# Fitting a helical minibinder to a CopC domain

How can helices grip a patch of strands and loops where greasy side chains sit among polar and charged ones? Covering a nonpolar group releases water favorably, but covering a polar group costs energy unless it finds a new partner. This site, on a CopC domain-containing protein from Ralstonia, poses both problems to an 82-residue minibinder. All structures and outcomes here are computed predictions, not experimental measurements.

Target sequence: MLSTFRIAQACVAVGAALTTSLALAHPKLLSANPADKSVGPAPAQIALHFSEKLVAQFCDATLIMNAASGSTNVAAKVATSSDGRTLTVSPTQPLAPGAYRVDWHVVAADTHRVTGNLTFQVK

Starting binder: SEELERRRRRFKRLYRERMRPYMEDIRKKRGERVYRIIYRVRERLAEELWESYKESKMPEEEFLEQAEWATVRAFIKELAKL

Folding the sequences together gives this model.
């Protein structure tokens, strides 16, 4: 009984919040290091900078190496920065030369979920 | 009615599919115990949201999108307690 009433109130509040949120942008990837489609030295850390504070519980990424033999997941630690706006991906071993992709997803404090990818090459 | 029950099952299936990525993140980051707690929250919400949707004239996709956002807010509140 109380749960149904609270969900109905949440749905109405969500409707009002969605009207207000439609005036606000979804979280956007503002910059990345290494930059998308770049070629450069092996990064010790990949950083994805977003326009909104992130909810760490619902943010993650997968680091993938593309090789002639196929694609391989690369072991990495994923975390959010102290300011809460950067998703960091830290390989557990130095990256070998090659082509890489980061498949990422984030949820901002406004509850919106965004997915994307980043590619770069290591020489 | 059979039609209403078919609509209920369809709605809950689509809702659960939308919430699957969040459940996966919870399981990976918080482990099986927290996952089971949030799973029960999602199941309670699925029924409560169906009860609201069946009386709504809102298009299904629009309702599911709002339900997803409301559910994420509920998950954030529940996870803060754990």
């Amino acid at each position: 009984m109380l749960s149904t009433f609270r969900i109905a109130q949440a749905c109405v509040a969500v409707g009002a919040a969605l009207t207000t949120s439609l005036a606000l942008a979804h979280p956007k990837l503002l910059s990345a290091n290494p930059a998308d489609k770049s070629v450069g030295p092996a990064p010790a850390q990949i950083a994805l900078h977003f326009s909104e504070k992130l909810v760490a519980q619902f943010c993650d990424a997968t680091l993938i190496m593309n090789a002639a033999s196929g694609s391989t997941n690369v072991a990495a630690k994923v975390a959010t920065s102290s300011d809460g706006r950067t998703l960091t991906v830290s390989p557990t071993q130095p990256l070998a030369p090659g082509a890489y992709r980061v498949d990422w997803h984030v949820v901002a404090a406004d509850t919106h979920r965004v997915t994307g990818n980043l590619t770069f090459q290591v020489k | 009615s059979e039609e209403l029950e078919r609509r209920r099952r369809r709605f809950k299936r689509l809702y659960r599919e939308r919430m699957r990525p969040y459940m996966e993140d919870i399981r990976k980051k918080r482990g099986e115990r927290v996952y089971r707690i949030i799973y029960r929250v999602r199941e309670r919400l699925a029924e409560e949201l169906w009860e609201s949707y069946k009386e709504s004239k809102m298009p299904e996709e629009e309702f599911l999108e709002q339900a997803e956002w409301a559910t994420v807010r509920a998950f954030i509140k529940e996870l803060a307690k754990l």

Each trial mutates the incumbent, the best design so far, and is compared with it. Target residues are marked as such; all others belong to the binder.

## Helix 3 at target Thr111, and the start of helix 1

Q: Trial 1 makes Glu5→Arg + Val72→Leu. Glu5, in helix 1, has no steady target contact, while Val72, in helix 3, rests against target Thr111. Does the pair strengthen or weaken the complex?

A: It weakens the predicted complex greatly, and the starting design stays. The pose shifts, with Leu72 touching target Phe58 as well as Thr111, and Arg5 finding no partner. An added nonpolar contact does not guarantee a better fit.

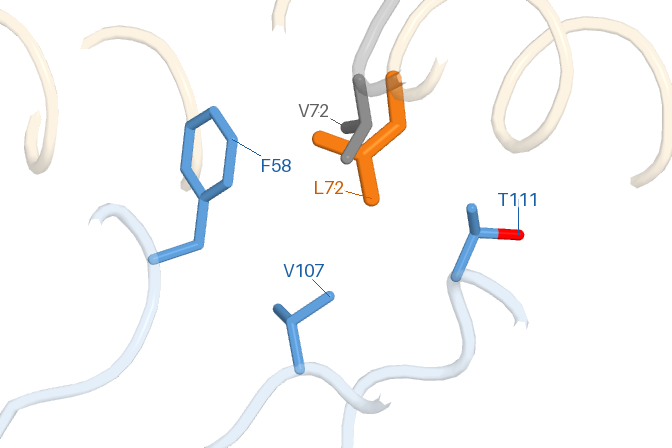
Val72→Leu near target Phe58, Val107 and Thr111, with the old side chain gray, the new one orange and target residues blue. Only one of the repeated predictions is pictured each time, with dashes for its possible hydrogen bonds; the discussion ignores those that don't recur across predictions.

Q: Trial 2 makes Val72→Leu alone, at the same contact with target Thr111. What does it do to the interaction?

A: It loosens the modelled interaction severely, leaving no reliable pose. Leucine is longer than valine and branches farther from the backbone, so it may hold helix 3 off the target. This mutation could by itself account for trial 1.

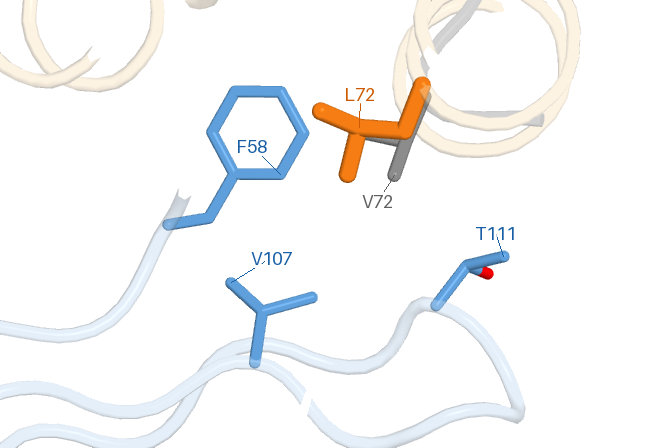
Val72→Leu, overlaid on the incumbent's pose, with target Phe58, Val107 and Thr111.

Q: Trial 3 changes Arg7, a helix 1 residue with no lasting target contact. Good or bad for binding: Arg7→Lys?

A: Very bad, by prediction: the binder can no longer be placed with confidence. The positive charge is conserved, and the contacts do not explain the loss.

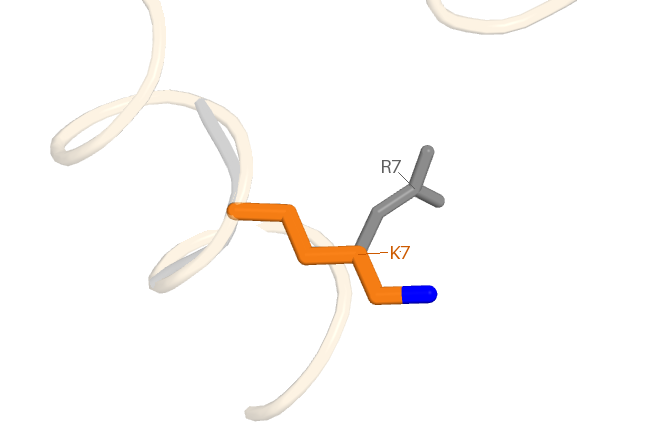
Arg7→Lys, overlaid on the incumbent's pose, with no target residue near enough to draw.

## Helix 1 and the surroundings of target Phe58

Q: In trial 4, Tyr22→Gln replaces a helix 1 ring that lies against target Phe58 and Arg113. Does it hurt binding?

A: Yes, predicted binding suffers badly, and no convincing pose emerges. Tyrosine offers a broad face to both an aromatic ring and an arginine, which glutamine's small, flexible amide probably cannot match.

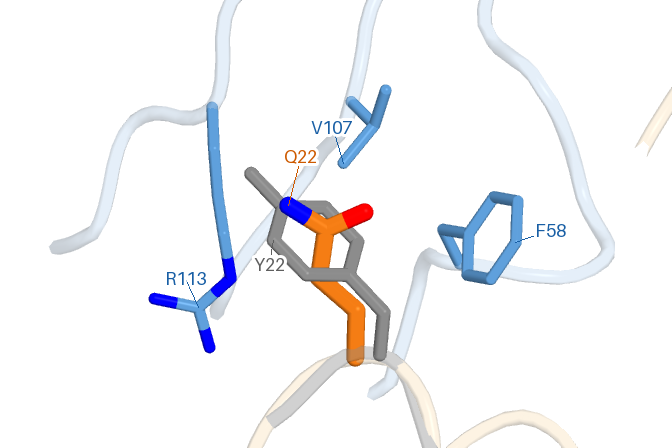
Tyr22→Gln, overlaid on the incumbent's pose, with target Phe58, Val107 and Arg113.

Q: Trial 5 combines Tyr15→Leu + Val72→Leu. Tyr15, in helix 1, has no regular target partner, and Val72 meets target Thr111. Is this variant predicted to be the better binder?

A: No, it is predicted far worse, with no dependable pose. Since Val72→Leu does similar damage alone, the result says little about position 15.

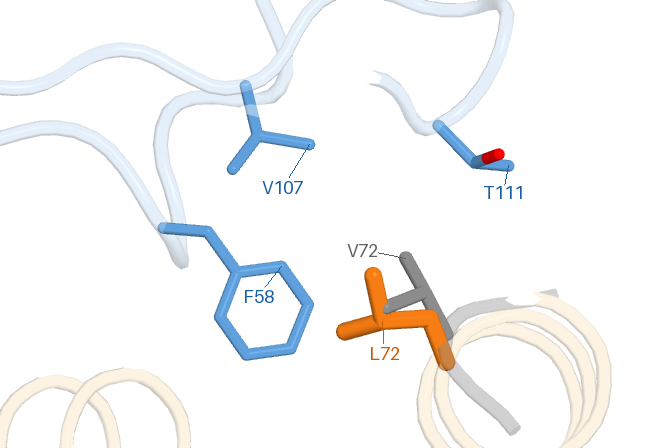
Val72→Leu, superposed on the incumbent's pose, beside target Phe58, Val107 and Thr111.

Q: Trial 6 makes Asp25→Leu in helix 1. Asp25 touches target Phe58 and His105 and hydrogen-bonds to that histidine, while sitting near the like charge of target Asp60. Does the mutation strengthen or weaken the complex?

A: It weakens the computed complex sharply, and the placement becomes uncertain. Leucine removes the charge repulsion but also the hydrogen bond, which suggests that the bond is worth more than the repulsion costs.

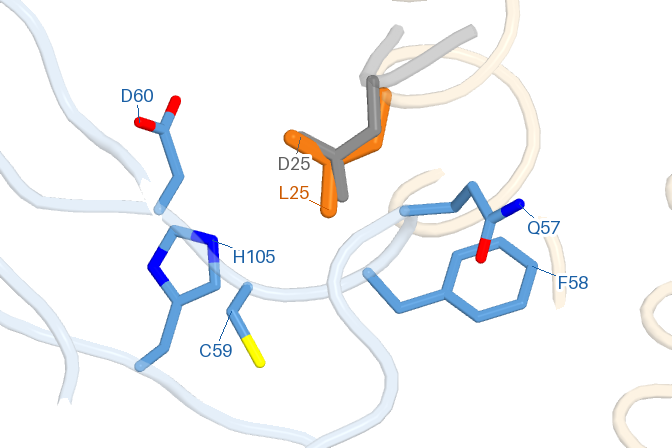
Asp25→Leu among target Gln57, Phe58, Cys59, Asp60 and His105.

## The target's N-terminal segment and the edges of the site

Q: Trial 7 puts Arg73→Tyr + Ile76→Tyr into helix 3. Arg73 leans on target Val14 and Thr111, and Ile76 on target Val55. What does the pair do to the interaction?

A: It loosens the predicted interaction drastically, and no trustworthy pose remains. Two rigid rings may not fit where a flexible chain and a compact hydrophobe sit, although neither mutation can be blamed separately.

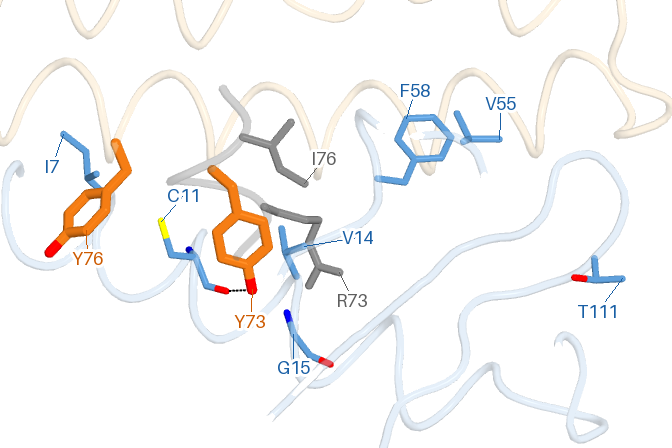
Arg73→Tyr + Ile76→Tyr with target residues including Val14, Val55, Phe58 and Thr111.

Q: Trial 8 alters Glu48 in helix 2, which touches target Thr4, and Gln66 in helix 3, which touches target Val14 and Leu18. Good or bad for binding: Glu48→Gln + Gln66→Asn?

A: Very bad in the prediction, which yields no settled pose. Both changes look mild, but one removes a charge and the other shortens a contacting side chain. Either might be responsible.

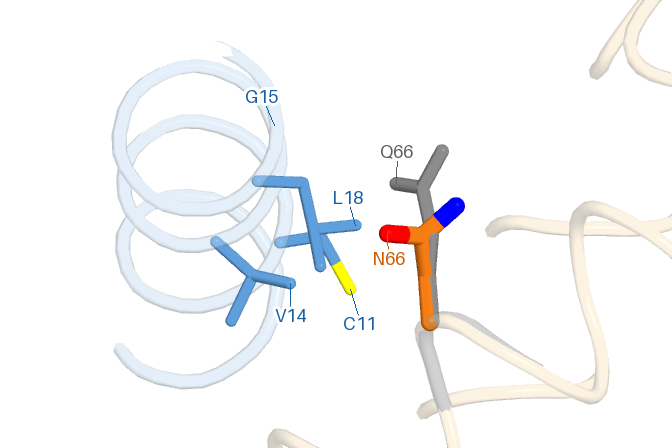
Gln66→Asn, overlaid on the incumbent's pose, with target Cys11, Val14, Gly15 and Leu18.

Q: Trial 9 makes Pro21→Tyr, where helix 1 meets target Arg113. Does it hurt binding?

A: Yes, expected binding falls steeply, and the binder has no clear placement. Tyrosine may crowd the target arginine, or the proline may shape helix 1 in a way that positions the neighboring contacts.

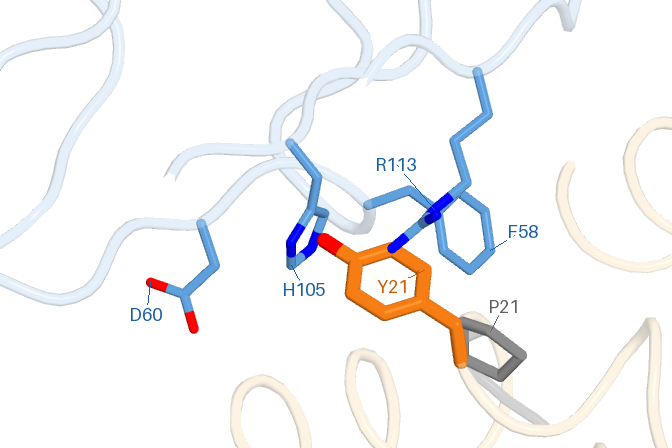
Pro21→Tyr, overlaid on the incumbent's pose, with target Phe58, Asp60, His105 and Arg113.

Q: Trial 10 makes Gln66→Met + Ala70→Gly in helix 3. Gln66 lies against target Val14 and Leu18, and Ala70 has no steady target contact. Is this variant predicted to bind better?

A: No, it is predicted much worse and lacks a reliable pose. Methionine would seem to suit those nonpolar neighbors, while glycine tends to destabilize helices, but the trial cannot separate their effects.

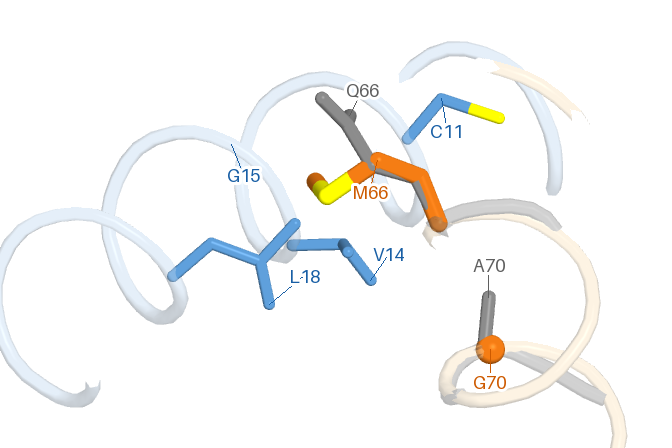
Gln66→Met + Ala70→Gly, overlaid on the incumbent's pose, with target Cys11, Val14, Gly15 and Leu18.

Q: Trial 11 makes Val72→Leu + Ala74→Gln in helix 3. Val72 contacts target Thr111, whereas Ala74 has no consistent partner. Does the pair strengthen or weaken the complex?

A: It weakens the modelled complex greatly, leaving the pose unresolved. Leu72 is the likely cause, since every variant carrying it fares badly; the effect of Gln74 is unknown.

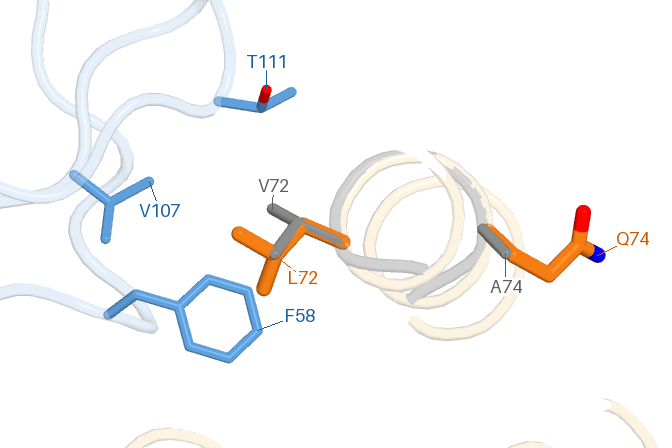
Val72→Leu + Ala74→Gln, overlaid on the incumbent's pose, with target Phe58, Val107 and Thr111.

Q: Trial 12 makes Lys28→Tyr + Lys29→Tyr in helix 1. Lys28 forms a salt bridge with target Asp60. Lys29 hydrogen-bonds to the backbone of target Ala56 and Cys59 and lies along target Gln57. What happens to the interaction?

A: It is predicted to loosen severely, with no credible pose. Tyrosine has no positive charge for the salt bridge, and its hydroxyl probably cannot replace an ammonium group that donates to several backbone carbonyls. Either loss, or both, could matter.

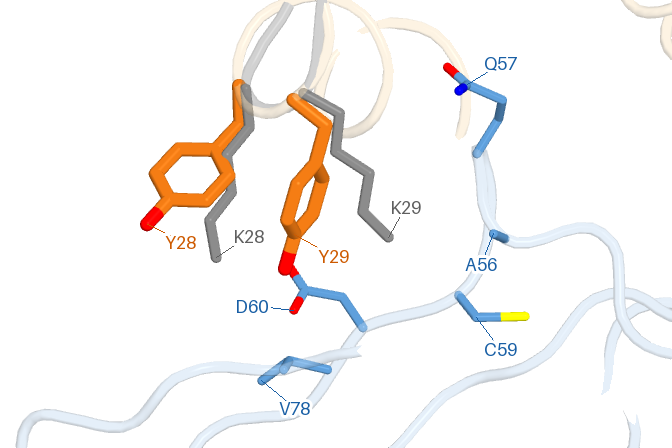
Lys28→Tyr + Lys29→Tyr, overlaid on the incumbent's pose, with target Ala56, Gln57, Cys59, Asp60 and Val78.

## Helix 2 and the aromatic contacts

Q: Trial 13 changes Tyr15 in helix 1 and Ser52 in helix 2, neither in steady contact with the target. Good or bad for binding: Tyr15→Leu + Ser52→Glu?

A: Very good, by prediction, and both mutations pass into the new incumbent. Glu52 reaches target Cys11, Leu15 still has no target partner, and Arg73 loses its contact with target Val14. Glutamate's longer reach and greater helix propensity may help, as might leucine's packing within the binder, but neither mutation is tested alone.

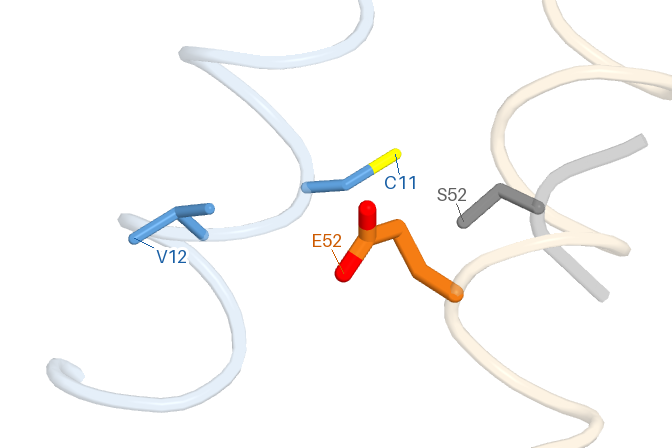
Ser52→Glu beside target Cys11 and Val12.

Q: Trial 14 makes Phe75→Glu, replacing a helix 3 ring that presses against target Phe58. Does it hurt binding?

A: Yes, computed binding is far poorer. Glu75 only grazes target Phe58. Ile76 gains contact with that ring, but Leu79 loses it, and Arg73 leaves target Thr111. A carboxylate is costly to bury and likely disrupts this nonpolar cluster.

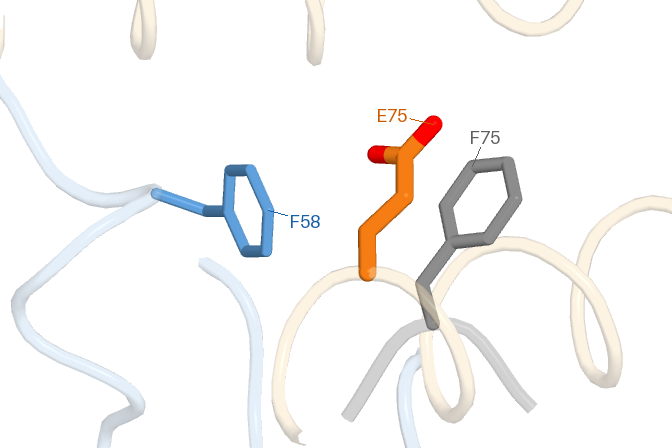
Phe75→Glu beside target Phe58.

Q: Trial 15 makes Glu55→Gly at a helix 2 position with no persistent target contact. Is this variant predicted to be the better binder?

A: No, it is predicted comparable, so the incumbent stays. Gly55 makes no steady contact either, and the position seems to tolerate losing its side chain.

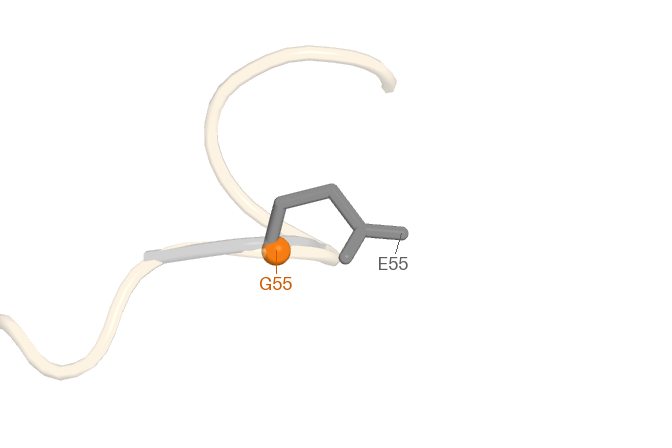
Glu55→Gly, with the incumbent overlaid on the new pose and no target residue near enough to draw.

Q: Trial 16 makes Tyr22→Asp + Glu62→Tyr. In the incumbent, Tyr22 contacts target Phe58, Val107 and Arg113, while Glu62 in helix 3 just brushes target Leu18. Does the pair strengthen or weaken the complex?

A: It weakens the predicted complex greatly, and no firm pose is found. As with glutamine in trial 4, losing the ring at position 22 is a plausible cause, though Tyr62 may contribute.

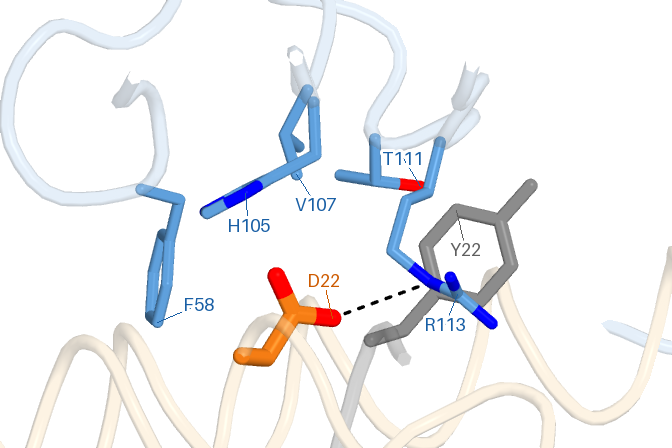
Tyr22→Asp among target Phe58, His105, Val107, Thr111 and Arg113.

## The target's histidines and the binder's C-terminus

Q: Trial 17 makes Trp69→Arg in helix 3, where the incumbent's tryptophan rests on target Thr111 and His112. What does it do to the interaction?

A: It tightens the predicted interaction, and the variant becomes the incumbent. The pose shifts, and Arg69 keeps both contacts while adding a hydrogen bond to the backbone of target Thr111. Its long chain probably preserves the packing while its guanidinium reaches a carbonyl that tryptophan leaves unused.

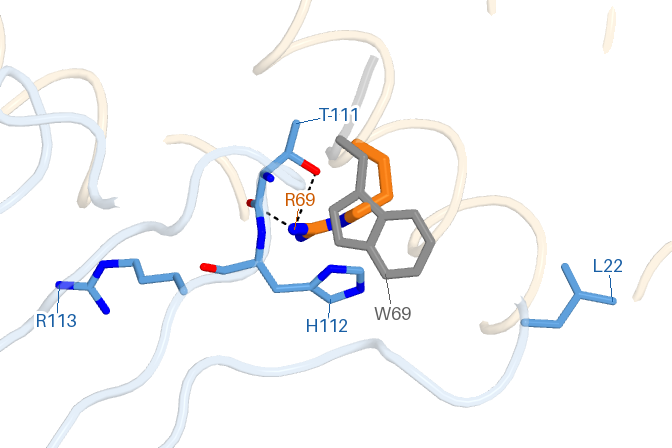
Trp69→Arg with target Leu22, Thr111, His112 and Arg113.

Q: Trial 18 returns to Asp25, still touching target Phe58, hydrogen-bonded to target His105 and close to target Asp60. Good or bad for binding: Asp25→Tyr?

A: Very bad, as modelled. In a shifted pose, Tyr25 touches target Phe58, Asp60 and His105, and hydrogen-bonds to the backbone of target Cys59 instead of to the histidine. The salt bridge to target Asp60 passes from Lys28 to Lys29, which loses its bond to the backbone of target Ala56, and Tyr22 leaves target Val107. Leucine and tyrosine both forfeit the histidine hydrogen bond, pointing to it as aspartate's likely contribution.

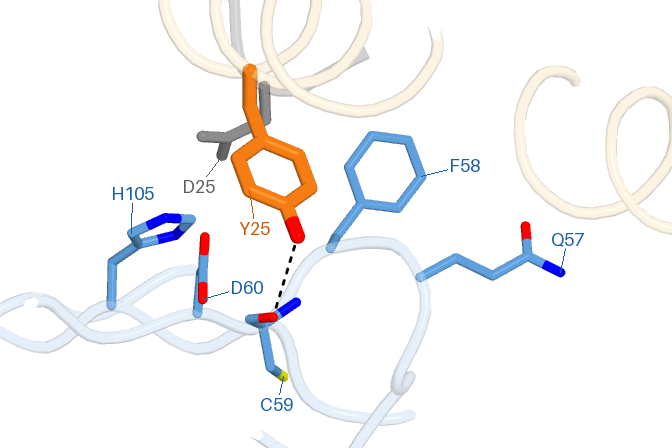
Asp25→Tyr, with the incumbent overlaid on the new pose, among target Gln57, Phe58, Cys59, Asp60 and His105.

Q: Trial 19 makes Lys81→Leu near the end of helix 3, where lysine has no stable target contact. Does it hurt binding?

A: No, predicted binding is essentially unchanged, and the incumbent is kept. The pose shifts, but Leu81 also finds no partner, so its hydrophobic surface apparently adds nothing.

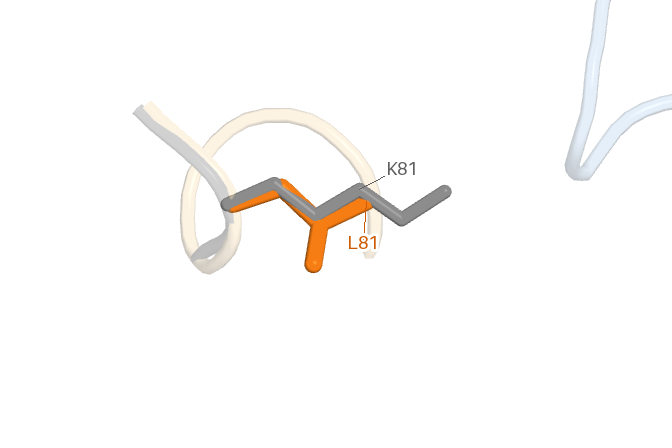
Lys81→Leu, with the incumbent overlaid on the new pose and no target residue near enough to draw.

## The whole interface

The best design is that of trial 17, carrying Tyr15→Leu + Ser52→Glu + Trp69→Arg. It is predicted to bind far better than the start, and its interface is modelled with confidence.

Final binder: SEELERRRRRFKRLLRERMRPYMEDIRKKRGERVYRIIYRVRERLAEELWEEYKESKMPEEEFLEQAERATVRAFIKELAKL

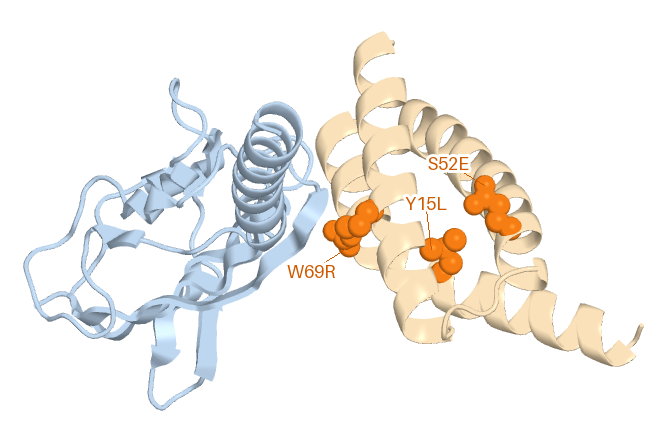
The final complex, with the target pale blue, the binder pale orange and the side chains from Tyr15→Leu + Ser52→Glu + Trp69→Arg as orange spheres.

The predictions favor a nonpolar enclosure for target Phe58, built from Tyr22 and Ile26 on helix 1 and Phe75 and Leu79 on helix 3, with Ile76 covering target Val55. Rings appear to suit positions 22 and 75. Compact residues appear to suit position 21, against target Arg113, and position 72, against target Thr111.

Around this core, they favor well-matched polar groups: Asp25 for target His105, Lys28 for target Asp60, Lys29 for the backbone of target Ala56 and Cys59, and Arg69 for the backbone of target Thr111. Arg30 and Arg73 add packing against target Gln57 and Thr111, respectively. Leu15 and Glu52 are favored as a pair, though neither is among the final contacts, so their benefit may be indirect.

The predictions argue against enlarging Pro21 or Val72, trading the rings at 22 or 75 for smaller polar or acidic groups, replacing Asp25 with a bulkier, greasier residue, and putting paired tyrosines at 28 and 29 or at 73 and 76. They favor a binder that keeps target Phe58 snugly covered and gives the polar groups around it suitable partners.